Biochemist: What is the target, and where does the binder sit?

Structural biologist: It is an EAL domain-containing protein from Gammaproteobacteria, possibly just one domain of it. The site spans hydrophobic helix faces and neighbouring strands, with a few charged residues. All structures and binding effects here are computed, and only experiments could confirm them.

Biochemist: The binder is a nanobody, numbered sequentially along its chain.

The target sequence: MSNKKSILNRLYAGIERNAFEPYFQPIIDCHSGKTVGVEVLVRLKESENIISPDEFIKTAETSGLIIPITELILGKAIRLLHT

The starting nanobody: QVQLQESGGGLVQAGGSLRLSCAASGRTSSILAVGWFRQAPGKEREFVAAISWIVGSTNYADSVKGRFTISRDNAKNTVYLQMNSLKPEDTAVYYCAAIAPISPFRWRVYWGQGTQVTVSS

Folding the sequences together gives this model.
């Protein structure tokens, strides 16, 4: 219970500070060793720490904040999909 | 699990217009956004325009603002790029791309095959 409130406040703060960031990870075909695609991973930056979605995903879903967080990151990520 | 097919490219005179289509198939209900990109010979692929599936917001590269309009037709799972006042420097292969989730904060990018646009002077 108290952890959820702390996480919820951190999500609101992350939205306000524009601290959700996309990270790009190549998908490698293990047979050919070639890059066959890209995945976008979401991270929350807090000061010098990068917070994994595992720590905040459920709170984001239950609070409805997943929608505005997703929109913020889409705006950043979509422009960076070139090459 | 998302397949994209571009169409509508061709040869057009400077000042003219073209409308590109990006038809999506597969698991289209999960798409988060679709964008248009272009690549001219010898250049890097560059962003052109995008539309969010979530709130419908649009985003444009500075070079195309006021000339290009992105839109979608939910019933047809199709995204359009209306290109007006075309210039020779708009000549490129145009690609659409979709972002769709594998999980809530882990997304995969899917690309179409491209459609050629050639603007003659």

Does F105Y weaken binding?

Structural biologist: Phe105 in CDR3 pairs its backbone with target Val42 and nestles among target Pro53, Phe56, Ile57, Ala60, Ile66 and Ile69. Yes, predicted binding is far weaker, and no reliable pose emerges. This greasy pocket probably accommodates a hydroxyl poorly.

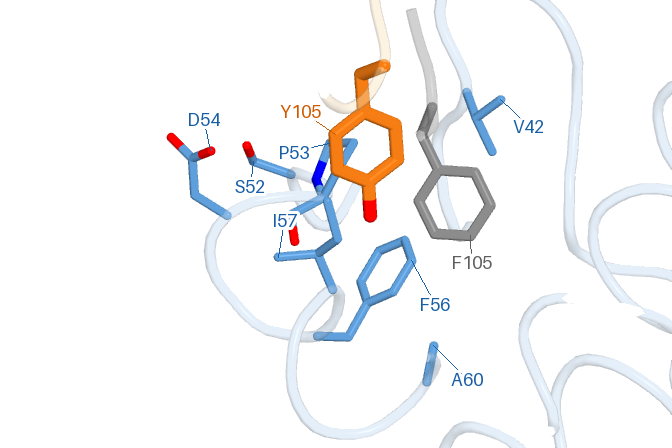
F105Y laid onto the earlier pose near target Val42, Pro53, Phe56 and Ile57, with the old side chain gray, the new one orange and target residues blue. In every panel, a dashed line is a polar contact in that particular model; the text goes by what most predictions agree on, which may be fewer bonds.

Biochemist: Does S52R+F105Y+R108Q tend to improve or spoil binding?

Structural biologist: Besides Phe105, this replaces CDR2's Ser52, hydrogen-bonded to target Glu71, and CDR3's Arg108, which touches target Ile27 and salt-bridges target Glu39. It tends to spoil predicted binding. Arg52 gains a salt bridge to Glu71, but Gln108 loses the one to Glu39, and Tyr105 reaches less of the pocket. Either loss could contribute.

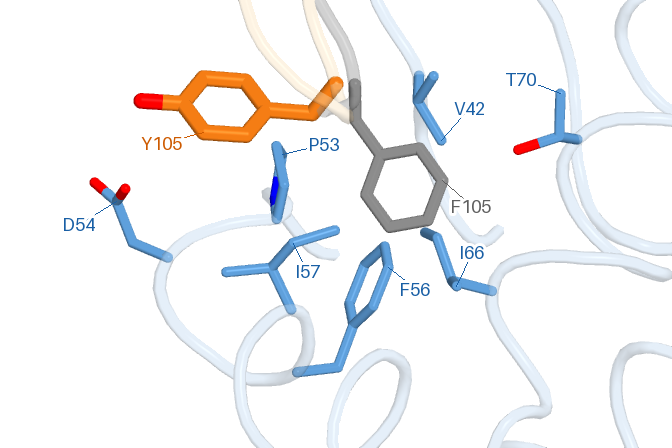
F105Y near target Val42, Pro53, Phe56, Ile57 and Ile66.

Biochemist: Gain, loss or no change from R106H?

Structural biologist: Arg106 in CDR3 salt-bridges target Glu39 and lies against target Leu41. No real change is predicted. His106 hydrogen-bonds to Glu39 and still touches Leu41, so a hydrogen bond can apparently stand in for the salt bridge.

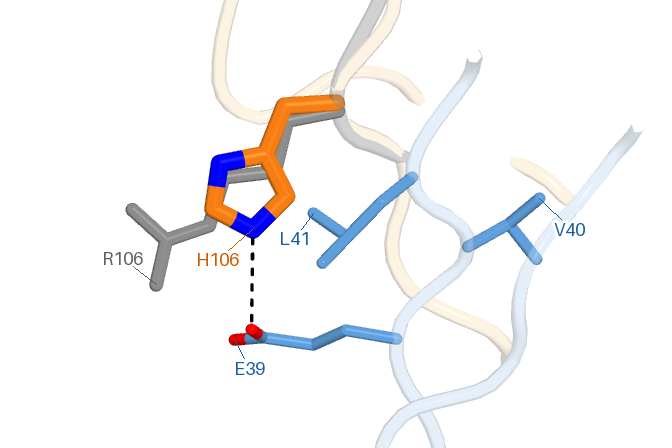
R106H beside target Glu39, Val40 and Leu41.

Biochemist: Does W107H weaken binding?

Structural biologist: Trp107 in CDR3 pairs its backbone with target Val40 and also touches target Val42, Thr70, Ile73 and Leu74. No, modelled binding looks unaffected. His107 keeps only the backbone bond and Leu74, and nearby contacts slip too. The backbone pairing may matter more than the large ring.

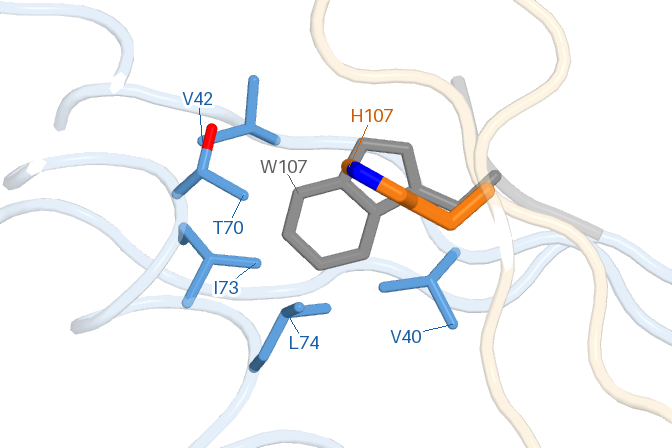
W107H among target Val40, Val42, Thr70, Ile73 and Leu74.

Biochemist: Is G35W likely to improve or spoil binding?

Structural biologist: Gly35 in CDR1 only grazes target Ile78. The replacement seems to do neither in the prediction. Trp35 reaches target Ile78 and Leu81 and hydrogen-bonds to target His82, but binder Phe37, Ala50 and Asn59 lose contacts. The gains and losses may cancel.

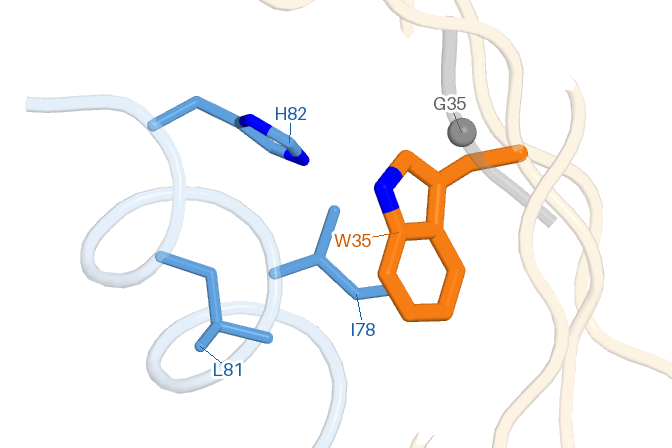
G35W near target Ile78, Leu81 and His82.

Biochemist: Gain, loss or no change from L32R?

Structural biologist: Leu32 in CDR1 rests against target Leu74. A predicted gain, so this becomes the parent sequence. Arg32 still touches Leu74, presumably through its aliphatic stem, while a few contacts elsewhere disappear, including binder Phe105's backbone bond. The contacts don't explain the improvement.

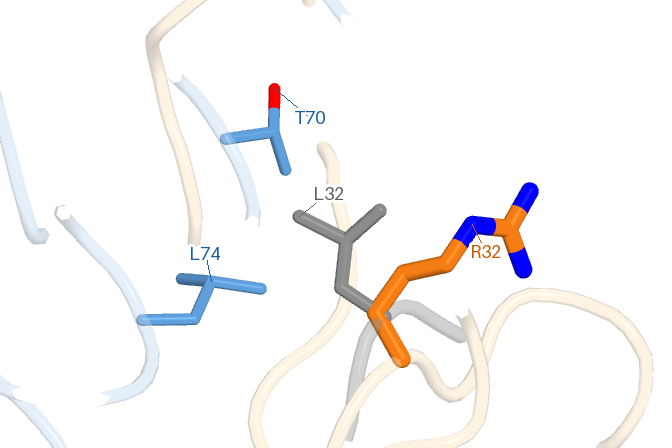
L32R beside target Thr70 and Leu74.

Biochemist: Does A100G weaken binding?

Structural biologist: Ala100 in CDR3 has no lasting contact with the target. No, predicted binding is about the same, and the parent sequence stays. Gly100 makes no steady contact either, so the methyl group seems dispensable.

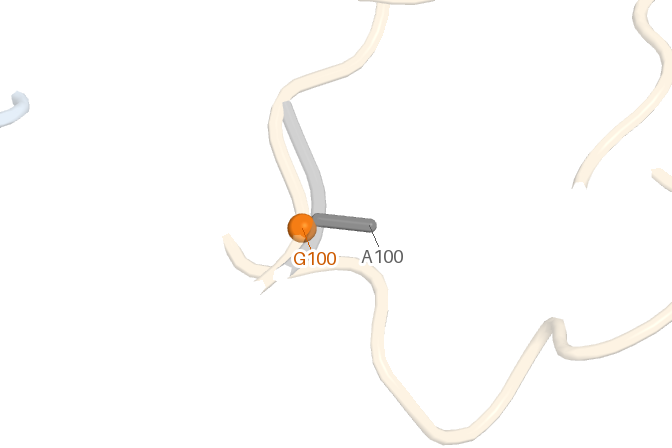
A100G, with no target residue close enough to be drawn.

Biochemist: Would I99Y improve or spoil binding?

Structural biologist: Ile99 in CDR3 sits against Leu74, Ile78 and Leu81, along one face of a target helix. The replacement is predicted to spoil binding badly, leaving no dependable pose. A long, rigid ring probably cannot fit where the compact isoleucine does.

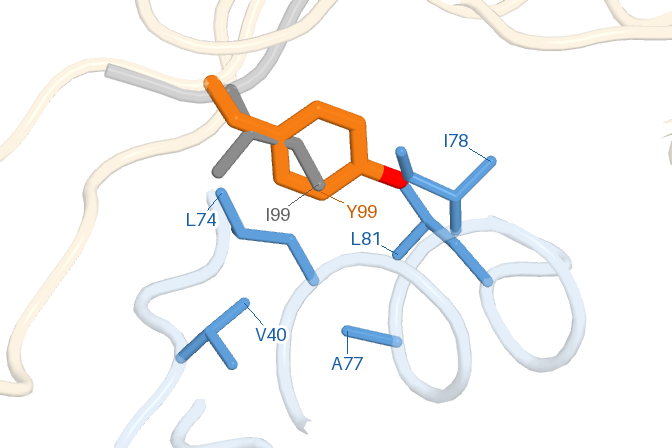
I99Y among target Val40, Leu74, Ala77, Ile78 and Leu81.

Biochemist: Gain, loss or no change from R106W+R108N+V109L?

Structural biologist: Both arginines salt-bridge target Glu39, while CDR3's Val109 pairs its backbone with target Val38 and touches target Leu81. A large predicted loss, with no trustworthy placement of the nanobody. Removing both positive charges beside Glu39 is a plausible cause, though Leu109 may contribute.

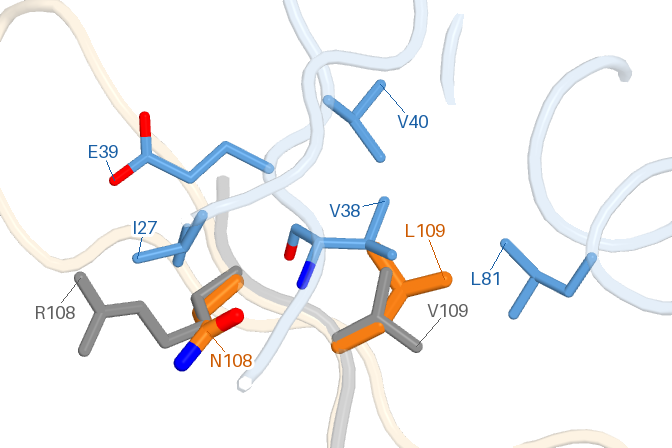
V109L and R108N laid onto the earlier pose near target Ile27, Val38, Glu39 and Leu81.

Biochemist: Does R106M weaken binding?

Structural biologist: Arg106 again starts with its contacts to target Glu39 and Leu41. Yes, computed binding is much weaker. Met106 keeps Leu41 but offers the carboxylate nothing. Since histidine is tolerated, this position seems to need a polar partner for Glu39, though not necessarily a full charge.

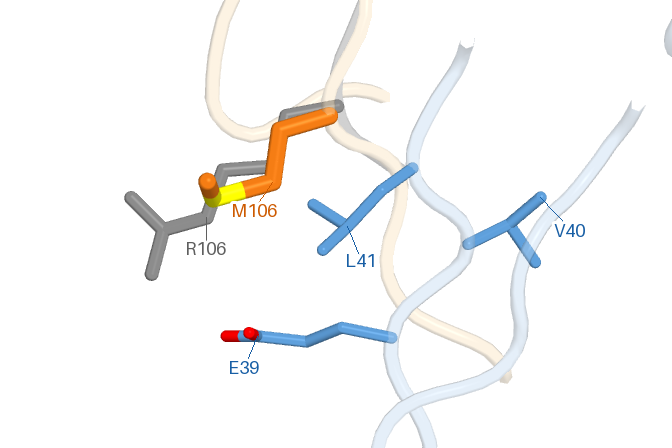
R106M beside target Glu39, Val40 and Leu41.

Biochemist: Does I54R+R106N+R108G tend to improve or spoil binding?

Structural biologist: Ile54 in CDR2 touches target Thr70 and Glu71, and the two arginines engage target Glu39. It tends to spoil predicted binding severely, and no convincing pose is found. Asparagine may be too short to reach Glu39, and glycine has no side chain, but Arg54's share is unknown.

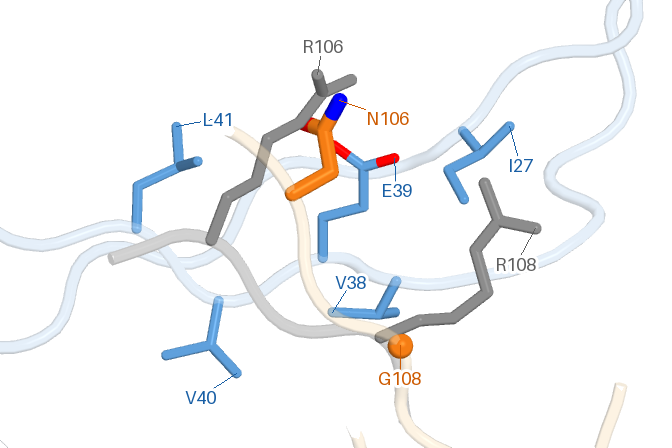
R106N and R108G laid onto the earlier pose near target Ile27, Glu39 and Leu41.

Biochemist: Gain, loss or no change from S57W+I102L+V109F?

Structural biologist: Ser57 in CDR2 just brushes target Glu71, Ile102 in CDR3 touches target Glu39, and Val109 contacts target Val38 and Leu81. A large loss is predicted. Trp57 adds a hydrogen bond to Glu71 and Leu102 keeps its contact. Phe109 reaches target Phe24 and Val40 but loses the backbone bond to Val38. Disturbed strand pairing may outweigh the new packing, though no replacement is isolated.

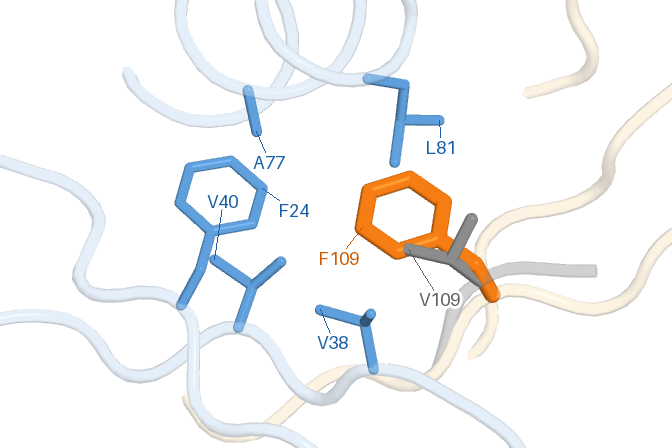
V109F among target Phe24, Val38, Val40, Ala77 and Leu81.

Biochemist: Does I54L+S57N+R106H weaken binding?

Structural biologist: Ile54 touches target Thr70 and Glu71, Ser57 skims Glu71, and Arg106 salt-bridges target Glu39. No, modelled binding looks unaffected. Leu54 keeps only Glu71, Asn57 has no steady contact, and His106 again hydrogen-bonds to Glu39. These CDR2 positions appear to tolerate modest changes.

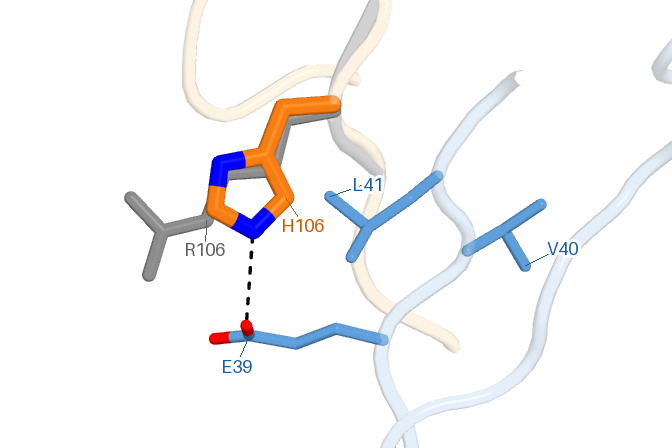
R106H next to target Glu39, Val40 and Leu41.

Biochemist: Is R32Q+V34E+V55S likely to improve or spoil binding?

Structural biologist: In CDR1, Arg32 touches target Leu74 and Val34 hardly reaches target Ile78. In CDR2, Val55 leans on target Glu71. The combination improves predicted binding and becomes the parent sequence. Gln32 keeps Leu74, binder Ala33 regains it, and Glu34 stays marginal. Ser55 hydrogen-bonds to Glu71, and a hydroxyl plausibly suits that carboxylate better than valine does, but the credit cannot be divided.

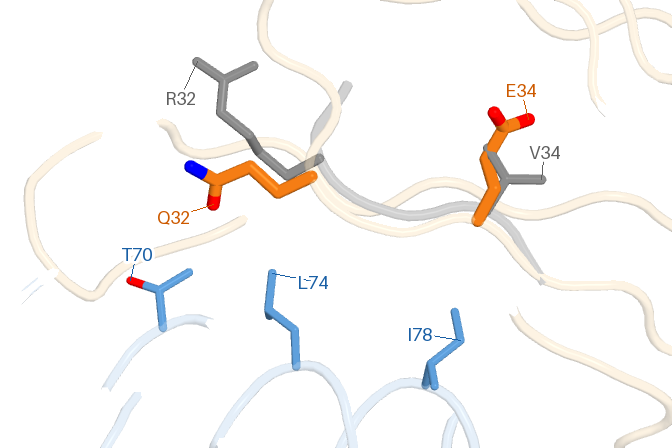
R32Q and V34E near target Thr70, Leu74 and Ile78.

Biochemist: Gain, loss or no change from W53F+I102Q+R106H?

Structural biologist: Trp53 in CDR2 has no persistent target contact, while Ile102 and Arg106 both meet target Glu39. No appreciable change is predicted, so the parent sequence stands. Neither Phe53 nor Gln102 makes steady contact, and His106 supplies its hydrogen bond. Ile102's packing therefore seems minor.

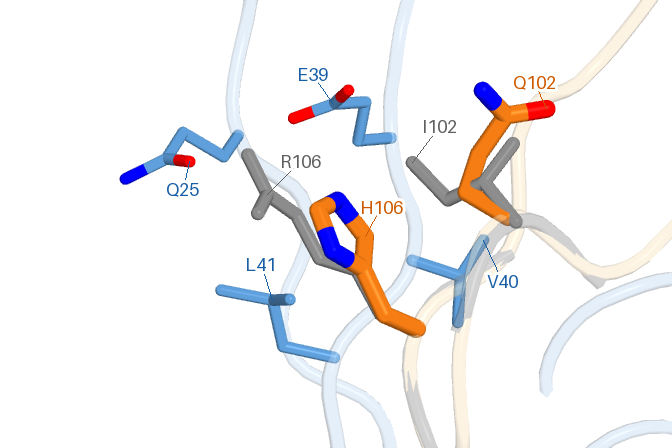
R106H and I102Q near target Gln25, Glu39 and Leu41.

Biochemist: Does I54L+I99W+V109Y weaken binding?

Structural biologist: Ile54 touches target Thr70, Ile99 lies along target Leu74, Ile78 and Leu81, and Val109 contacts target Val38 and Leu81. Yes, predicted binding is far weaker. Leu54 keeps its contact, and Tyr109 retains the backbone bond and adds a hydrogen bond to target His82. Trp99 shifts toward target Val40, Ile73 and Ala77, leaving Ile78 and Leu81, while binder Gln32, Phe37 and Ala50 lose their helix contacts. The two large rings may push the helix out of its seat.

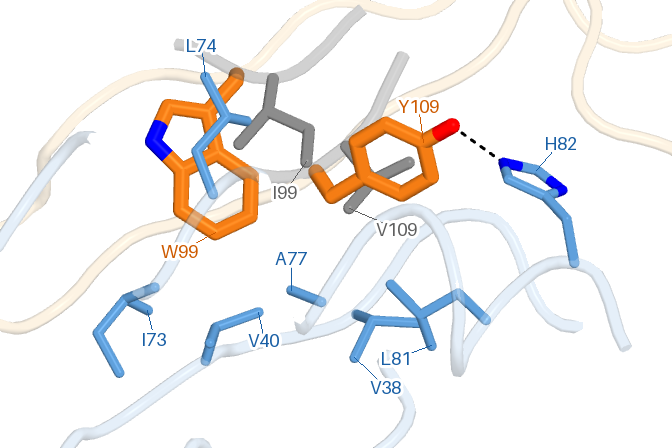
V109Y and I99W among target Val38, Val40, Ile73, Leu74, Ala77, Leu81 and His82.

Biochemist: Which design comes out best overall?

Structural biologist: The one carrying L32Q+V34E+V55S relative to the start. Its predicted binding is far better than the starting nanobody's, and its interface is modelled with confidence.

Its sequence: QVQLQESGGGLVQAGGSLRLSCAASGRTSSIQAEGWFRQAPGKEREFVAAISWISGSTNYADSVKGRFTISRDNAKNTVYLQMNSLKPEDTAVYYCAAIAPISPFRWRVYWGQGTQVTVSS

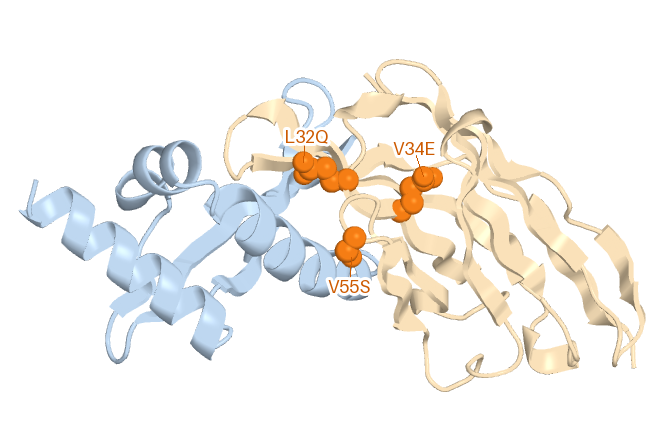
The whole final complex, with the target pale blue, the binder pale orange and side chains that differ from the start as orange spheres.

Biochemist: So what does this target want from a binder?

Structural biologist: The predictions favor a CDR3 whose backbone pairs with target Val38 and Val40 through positions 109 and 107, with phenylalanine at 105 filling the hydrophobic pocket. They favor the compact Ile99 and Val109 against the target helix, and partners for target Glu39: arginine or histidine at 106, and probably arginine at 108. Small hydroxyl side chains at binder positions 52, 55 and 57 appear to suit target Glu71, and binder position 32 does well with a long polar residue.

They disfavor tyrosine at 105, a nonpolar residue at 106, and large rings at 99 and probably 109. Extra bulk can add contacts without improving predicted binding, so the better prospect is to keep the hydrophobic core's fit and adjust the polar rim around it.